# Side-chain replacements in a minibinder against a Bordetella avium SrfA family protein

The target was a SrfA family protein from Bordetella avium, possibly a single domain of it.

Target sequence: MSGVKLRSEKIDLYEALGERGQPVYLAASQILSTLKRRRPDLASHFAIPQASADGSLIDWYAPEAGPVVPWSAATQNERTAATARLDEVRQQIQDLRASLEEGSTSLFAQLLPWITQHPDNSHIYLVNGKPVITFWGFVSAGASRDHTPLNSLSAAPSSPAAPSAPGSPPEI

Starting binder sequence: SDWLSFLIASELAEDEVERLGPGLLDDGTKRRILRELRRAIRPLSGEEQQEMVEKFIDQLEAARRAAQ

This is the structural model for those sequences.
């Protein structure tokens, strides 16, 4: 069952990541449904987006009900445990991609590298003590692609977290 | 409609037919129902596509349970 709204923010503060000229958030229902069927334990770490009717705003919902602690209110022990868990989630998403591509081409597998990207750690919430990512598949507008892996692993709230492709050619 | 959402939804349905179909569906039937599903979901929004594919999978799961 879905939980509470974790945040709501204007999409133009971010750059959306995607494949073949389409951002992943437009296919989020399918991505999350597929992930949940294969790895429900991993899917529980991804917030559920709901874009506004005019597309200018995205609401992000917890994937389950329960107590919510924003990253800024988390203790250092909670942040350390959440960082470690998210590192595991990222590794297991990478492993899932590799497994899916061993036998055949998989569009779902091609999208997996983008869903673990997110802006800085202020986009992480603890729901029932478990880290949940909002604005997955996005980077902060103007952020360098070089910053995202390091910012995701090491930063307490201050830096743009996810790669951006400003000046990159259109993907199609 | 969004072609990325459509392709992911189609891939999920295809995977589940392959997972649930042995002993329940022959190859011709698999192809026909997937073709019909893709046609039905193509004009829908991504949310509607997800809902229809999940309903389809639930029906396959129920049919497999009934055959056991």
């Amino acid at each position: 069952m879905s939980g509470v709204k974790l945040r709501s923010e204007k999409i133009d503060l971010y750059e959306a990541l995607g494949e073949r000229g389409q951002p992943v958030y437009l296919a989020a229902s399918q991505i999350l449904s597929t992930l949940k069927r294969r790895r429900p334990d991993l899917a529980s770490h991804f917030a559920i987006p709901q874009a506004s009717a005019d597309g200018s705003l995205i609401d992000w919902y917890a994937p389950e009900a329960g107590p919510v602690v924003p990253w800024s209110a988390a203790t250092q022990n909670e942040r350390t445990a959440a960082t470690a868990r998210l590192d595991e989630v990222r590794q297991q998403i990478q492993d899932l991609r590799a497994s899916l591509e061993e036998g055949s081409t998989s569009l779902f597998a091609q999208l997996l590298p983008w869903i673990t990207q997110h802006p800085d750690n202020s986009h992480i919430y603890l729901v029932n003590g478990k880290p949940v990512i909002t604005f997955w598949g996005f980077v902060s507008a103007g952020a360098s692609r070089d910053h995202t892996p390091l910012n995701s692993l090491s930063a307490a709230p201050s830096s743009p977290a996810a790669p951006s492709a400003p000046g990159s050619p259109p993907e199609i | 409609s969004d072609w990325l959402s459509f392709l992911i939804a189609s891939e999920l349905a295809e995977d589940e037919v392959e997972r649930l179909g042995p002993g329940l569906l022959d190859d011709g039937t698999k192809r026909r129902i997937l073709r019909e599903l893709r046609r039905a979901i193509r004009p829908l929004s991504g949310e509607e596509q997800q809902e229809m594919v999940e309903k389809f999978i639930d029906q396959l799961e129920a049919a497999r349970r009934a055959a056991q």

All structures and changes in binding described here were predicted by computation, and none was measured at the bench.

1. Binding by the W3Y+E11D+E14D+A62D mutant was predicted to trail that of the starting design. In the binder's first helix, a tryptophan became a smaller aromatic and two glutamates each lost a methylene, while helix 3 gained a negative charge. Neither design could be placed reliably on the target, so contacts could not explain the difference. The starting design remained the current lead.

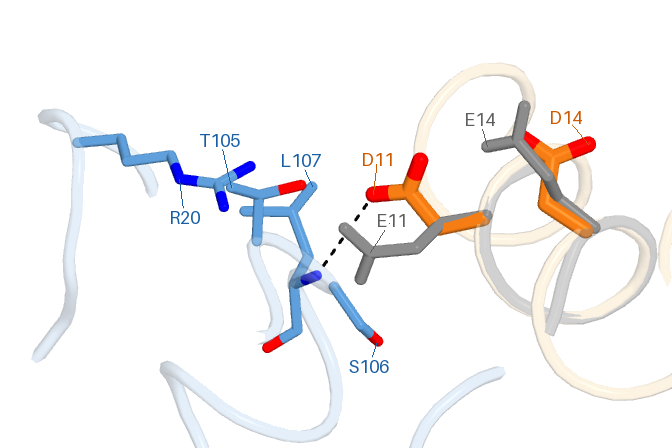
Binder replacements E11D and E14D near target R20, T105, S106 and L107, with old side chains in gray, new ones in orange and target residues in blue. Here and below, any dashes link polar atoms that lie close in one sampled model; some don't hold up in repeat predictions, and the text doesn't count them.

2. The L12I+D15T mutant came out as a likely far tighter binder than the current lead. The binder now took up a defined position, with I12 in helix 1 resting against T34 of a target helix and binder T15 just grazing target R38. The β-branched isoleucine may have fitted that helical surface better, or removing a carboxylate from an acidic stretch of helix 1 may have helped. The two effects could not be separated, and both replacements were carried forward.

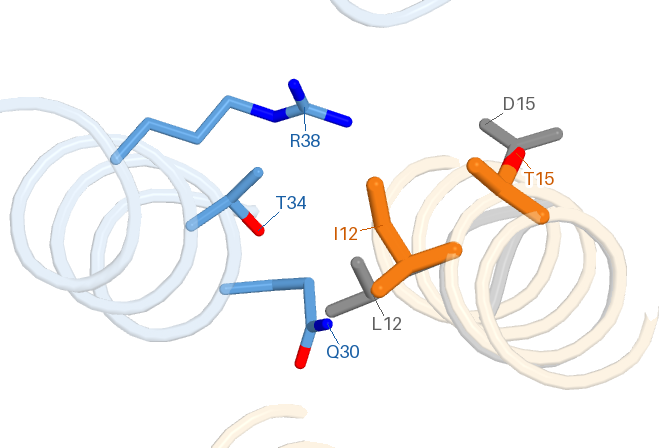
Binder replacements L12I and D15T, with target Q30, T34 and R38.

3. When D2P+L24I was introduced, the prediction was tighter binding. Both positions lay in binder loops and did little at the interface. D2 had brushed target L26, P2 brushed target Q22, and neither residue at position 24 kept a steady contact. The larger changes were elsewhere. Binder I12 moved from target T34 to Q30, which also gained hydrogen bonds from the binder's G46 backbone and Q50. Meanwhile binder I8 left target I31, and binder E11 lost a hydrogen bond to target S106. Proline may have stiffened the entry to helix 1, but any benefit seemed indirect. This mutant became the current lead.

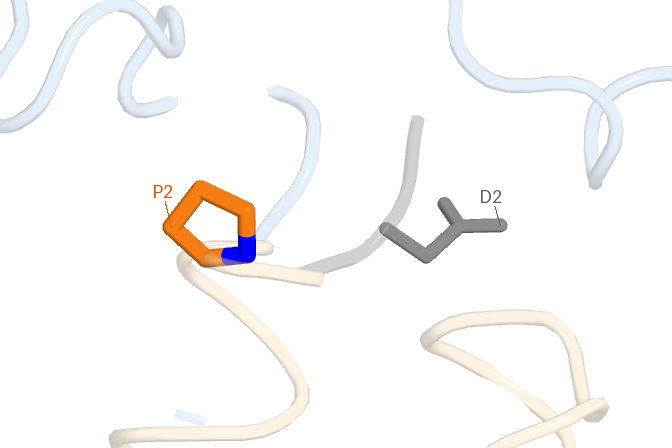
Binder replacement D2P, with no target residue near enough to be drawn.

4. The L4N+I57D mutant was expected to bind far more weakly than the current lead. Binder L4, in helix 1, had nestled among target Q22, A27, L107 and L111, and binder I57, in helix 3, had lain against target R37. With both made polar, no dependable binding mode remained. Asparagine was probably a poor match for the largely nonpolar site around L4. Aspartate might seem a natural partner for arginine, but it could not supply the hydrocarbon surface that isoleucine had offered. The pair was dropped.

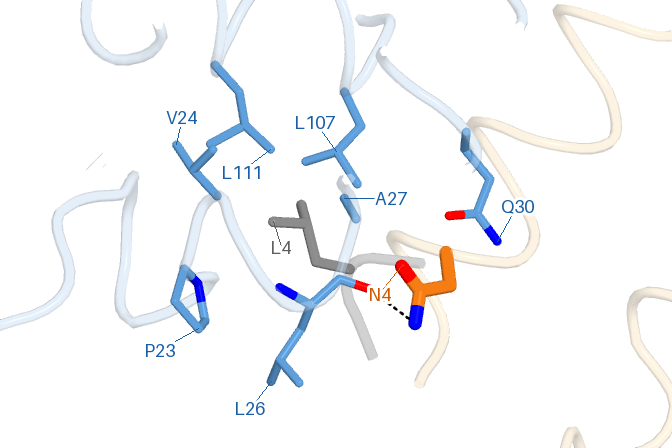
Binder replacement L4N, with target residues including V24, A27, L107 and L111.

5. For S5A, the computed verdict was a severe impairment. Binder S5, in helix 1, had sat against target A27, and the alanine mutant had no well-defined position on the target. Alanine usually favors a helix and differs from serine only by the hydroxyl, so that group apparently mattered. No hydrogen bond from S5 to the target had been seen, however, and the contacts did not explain the size of the loss. Serine stayed.

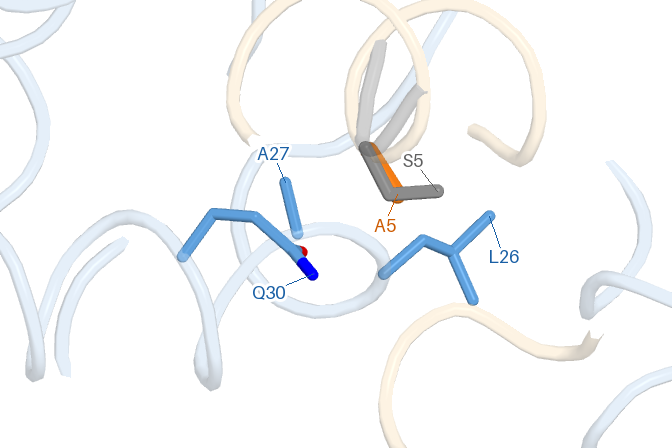
Binder replacement S5A beside target L26, A27 and Q30.

6. Within the binder, A9Y+I57V sharply decreased the predicted affinity. Binder A9, in helix 1, had touched target Q30, and binder I57 had leaned on target R37, but the mutant could not be docked with confidence. A rigid tyrosine ring may have crowded Q30 and its hydrogen-bond partners, or the shorter valine may have fallen short of R37. Neither replacement was tested alone, and neither was kept.

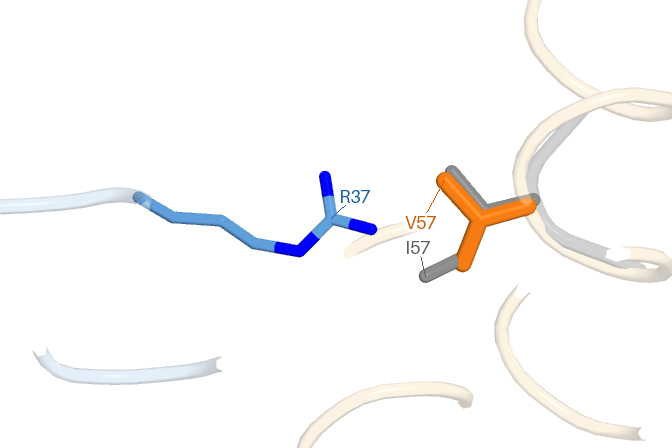
Binder replacement I57V beside target R37.

7. Modelled binding by the Q59M mutant fell below that of the current lead. Binder Q59, in helix 3, had lain against I172 at the end of the target chain. Methionine, although more hydrophobic, made no lasting contact, and the binder shifted. Binder I8 regained target I31 and binder I12 moved from target Q30 back to T34, while E36 and L37 in binder helix 2 both came away from target P170. The loosened hold on the target's tail plausibly outweighed the gains along helix 1. Glutamine was retained.

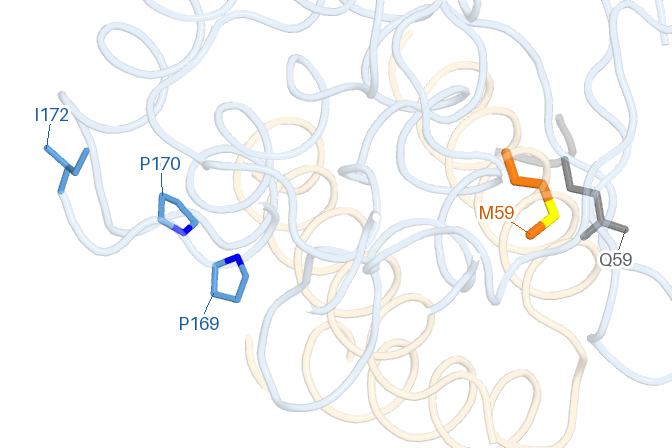
Binder replacement Q59M, with target P169, P170 and I172.

8. The L4V+E11D+L44Y+E51L mutant registered as a likely far looser binder than the current lead. No reliable complex emerged. In helix 1, binder L4 had filled the site by target L107 and L111, while binder E11 had lain along target S106 and L107 and hydrogen-bonded to the backbone of L107 and F108. Valine and aspartate kept the chemistry but shortened the reach, which could have spoiled either contact. Binder L44, in a loop, had only skimmed target P166, and binder E51, in helix 3, had rested on it, so those changes may also have contributed. All four were discarded.

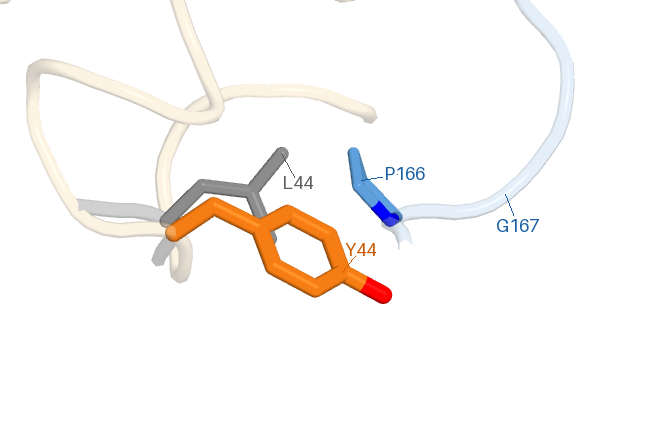
Binder replacement L44Y near target P166 and G167.

9. Introducing L4N+E36P+L44F+E47M gave much looser predicted binding. The binder again lacked a settled position. L4N removed the leucine from its nonpolar site, and E36P put a proline, which cannot donate a backbone hydrogen bond, into helix 2 where it had met target P170. These seemed the likelier causes, since binder L44 had made only glancing contact with target P166, as had binder E47 with target S29 and Q50. The current lead was unchanged.

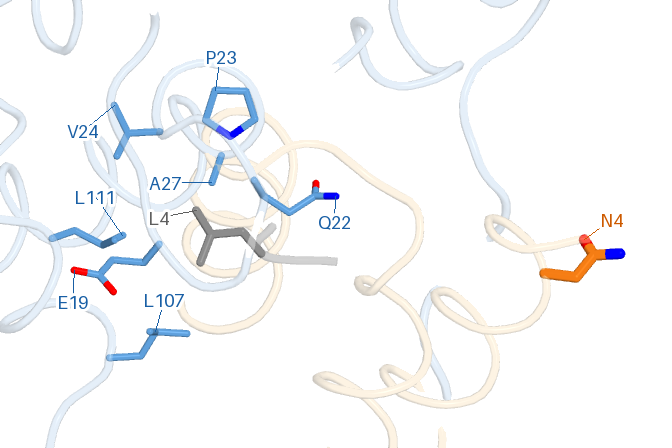
Binder replacement L4N, with target residues including E19, Q22, A27, L107 and L111.

10. The R32E+I33L+S45V+I57L mutant was predicted to show much weaker binding than the current lead. Its placement on the target was uncertain. In binder helix 2, R32 had lightly touched target E171, and I33 had grazed target P170 and E171, while binder S45, in a loop, had no consistent partner. Reversing the charge at position 32 may have repelled E171. Leucine at position 57 may also have met target R37 less well than isoleucine, being equal in size but differently branched. None of the four was carried forward.

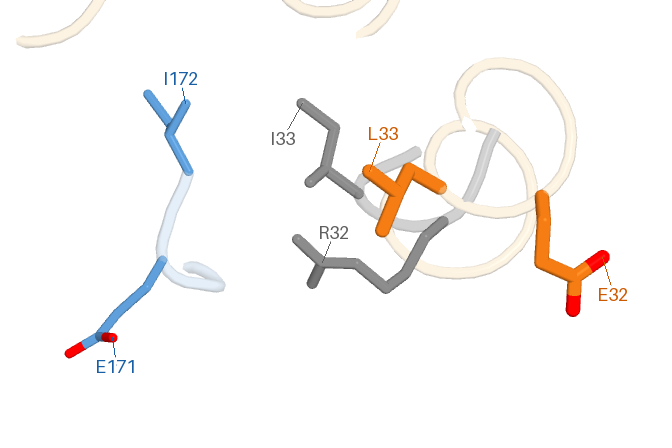
Binder replacements I33L and R32E near target E171 and I172.

11. For S45A+F56V, the calculation pointed to a large loss of binding. Binder F56, in helix 3, had lain against target P169, whereas binder S45 had no regular contact, and the mutant found no convincing binding mode. Aromatic rings pair well with proline, and valine is both smaller and less comfortable in a helix. That made F56V the more obvious suspect, although S45 might have helped to cap the start of helix 3. Both original residues stayed.

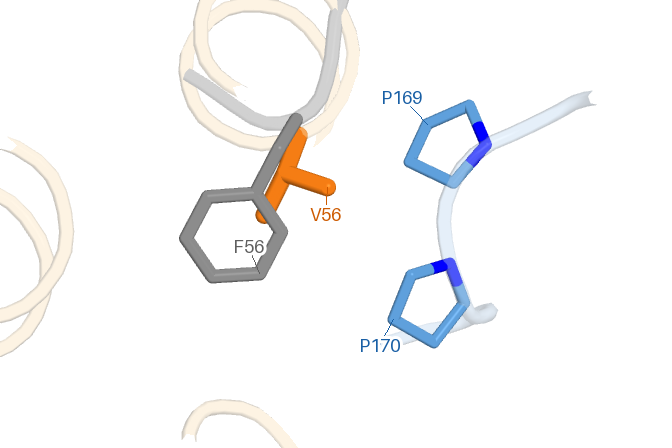
Binder replacement F56V, with target P169 and P170.

12. The single replacement I8L greatly increased the binder's predicted affinity. In helix 1, I8 had contacted target Q30, L107 and L111, whereas L8 contacted target Q30, I31, L107 and F108. The binder's L4 backbone also gained a hydrogen bond to target Q22, and binder E11 recovered its bond to target S106, although binder L7 left target L107. Moving the branch point one carbon outward apparently let the side chain reach I31 and F108, and leucine's stronger helical preference may have helped as well. This mutant became the current lead.

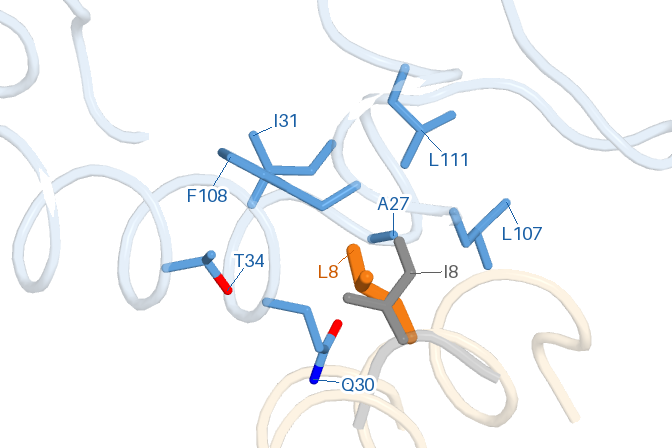
Binder replacement I8L, with target residues including Q30, I31, L107, F108 and L111.

13. Binding by the L8K+L37F mutant was computed to lag far behind that of the current lead. It had no trustworthy position on the target. Lysine brought a charge to the spot where binder L8 had met target I31, L107 and F108, and burying it there would probably have been costly. In helix 2, phenylalanine may also have been too bulky where binder L37 had rested on target P170. Both leucines were kept.

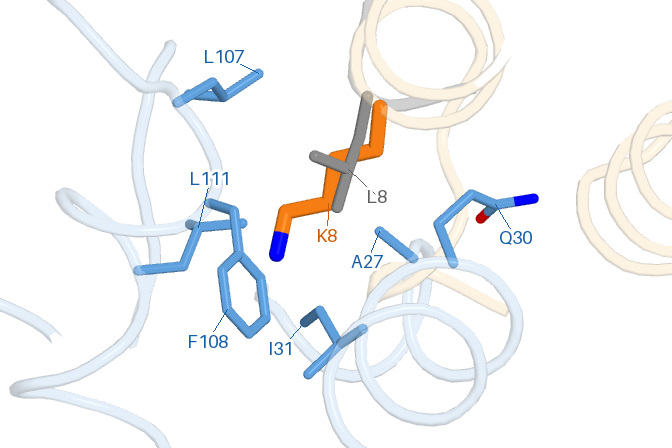
Binder replacement L8K, with target residues including I31, L107, F108 and L111.

14. The A9M+I12V+E47A+K55A mutant emerged as a likely tighter binder than the current lead in the prediction. In helix 1, M9 kept alanine's contact with target Q30, and V12 settled on target T34 where I12 had touched Q30. In helix 3, E47A gave up a hydrogen bond to target Q50 for a faint contact with target Q30, and K55A left only a light touch on target P169. Binder L4, S5 and L7 picked up target E19, Q30 and R20, respectively. In exchange, binder S5 left target A27, binder L8 left target L107, and the binder's own Q50 lost a hydrogen bond to target S33. The gain may have come from a reseating of helix 1, but no single replacement could be credited. All four were carried forward.

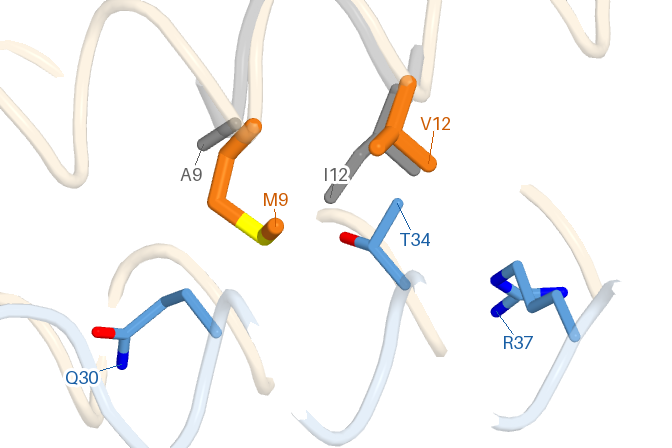
Binder replacements I12V and A9M, with target Q30, T34 and R37.

15. With P2T+L44F introduced, the modelled binding was looser. Both loop positions actually made fuller contact. Binder T2 lay against target L26 where P2 had only brushed target Q22, and binder F44 pressed on target P166, which L44 had skimmed. However, the binder's S1 backbone lost its hydrogen bond to target Q22, and binder L7 and L8 lost target R20 and L111, respectively. Extra packing at the edges apparently did not make up for a poorer fit of helix 1, and the current lead stood.

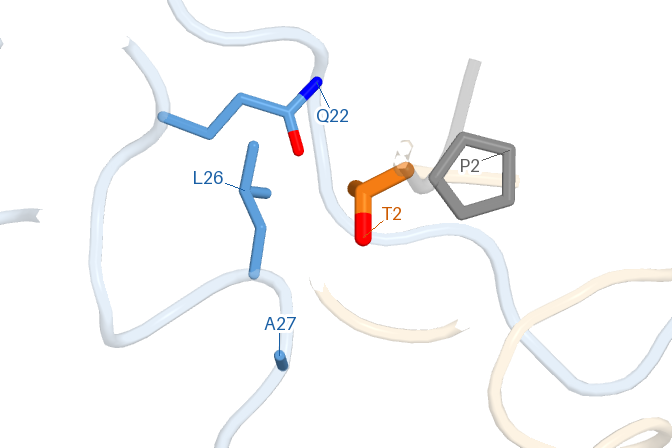
Binder replacement P2T near target Q22, L26 and A27.

16. The S5N+A63L mutant was expected to show far weaker binding than the current lead. Binder N5 still touched target Q30, as serine had, and L63 in helix 3 turned alanine's marginal contact with target I172 into a full one. Yet the binder's S1 backbone lost its hydrogen bond to target Q22, and binder L4 came away from target E19 and R20. Together with S5A, this suggested that the start of helix 1 depended on serine's combination of small size and polarity, although A63L could not be ruled out. Neither replacement was kept.

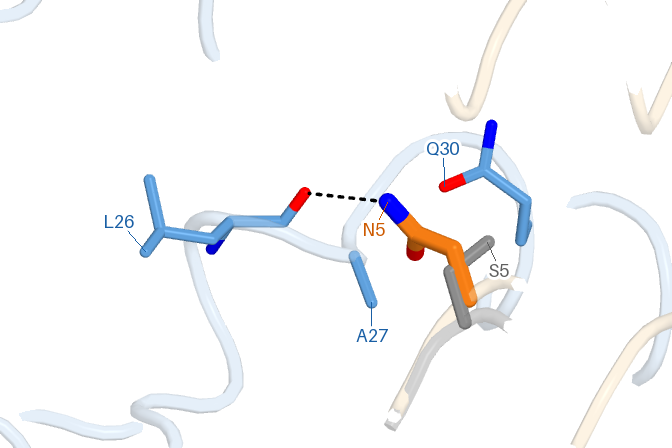
Binder replacement S5N beside target L26, A27 and Q30.

The best design overall was mutant 14, which was predicted to bind far better than the starting design and had a confidently modelled interface. It differed from the start by D2P+I8L+A9M+L12V+D15T+L24I+E47A+K55A.

Final binder sequence: SPWLSFLLMSEVAETEVERLGPGILDDGTKRRILRELRRAIRPLSGAEQQEMVEAFIDQLEAARRAAQ

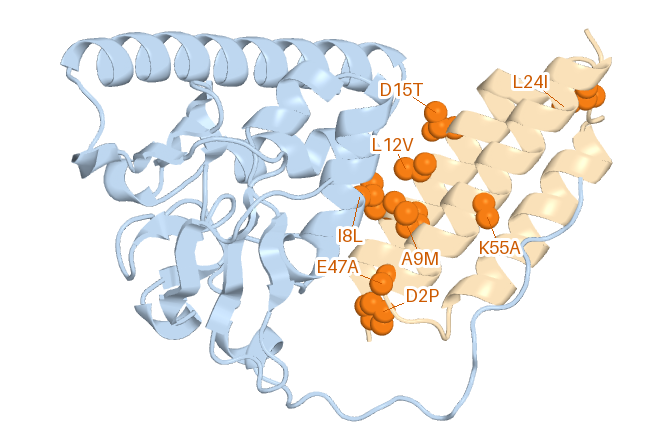
The whole final complex, with the target in pale blue, the binder in pale orange and the side chains that differ from the start as orange spheres.

The predictions favored a binder that laid helix 1 across the nonpolar patch formed by target A27, I31, L107, F108 and L111. Leucines at binder positions 4 and 8 carried that contact, with the clearest evidence at position 8. Around them, the favored design had serine at 5, a flexible methionine at 9, a β-branched residue at 12, and a glutamate at 11 long enough to reach the backbone of target L107 and F108. Hydrogen bonds framed the patch, running from the binder's N-terminal backbone to target Q22, and from binder G46, Q50 and E54 to the target helix bearing S29, Q30 and S33. Binder I57 covered target R37, while binder E36, L37, M52 and L60 held the target's proline-rich tail.

The predictions disfavored alanine at binder position 5 and methionine at 59, each tested alone. On the less direct evidence of combined replacements, they also disfavored polar or charged residues at 4 and 8, shorter side chains at 4 and 11, proline within helix 2, and the substitutions tried at F56 and I57. Added bulk at the rim brought no predicted benefit when helix 1 lost contacts at the same time.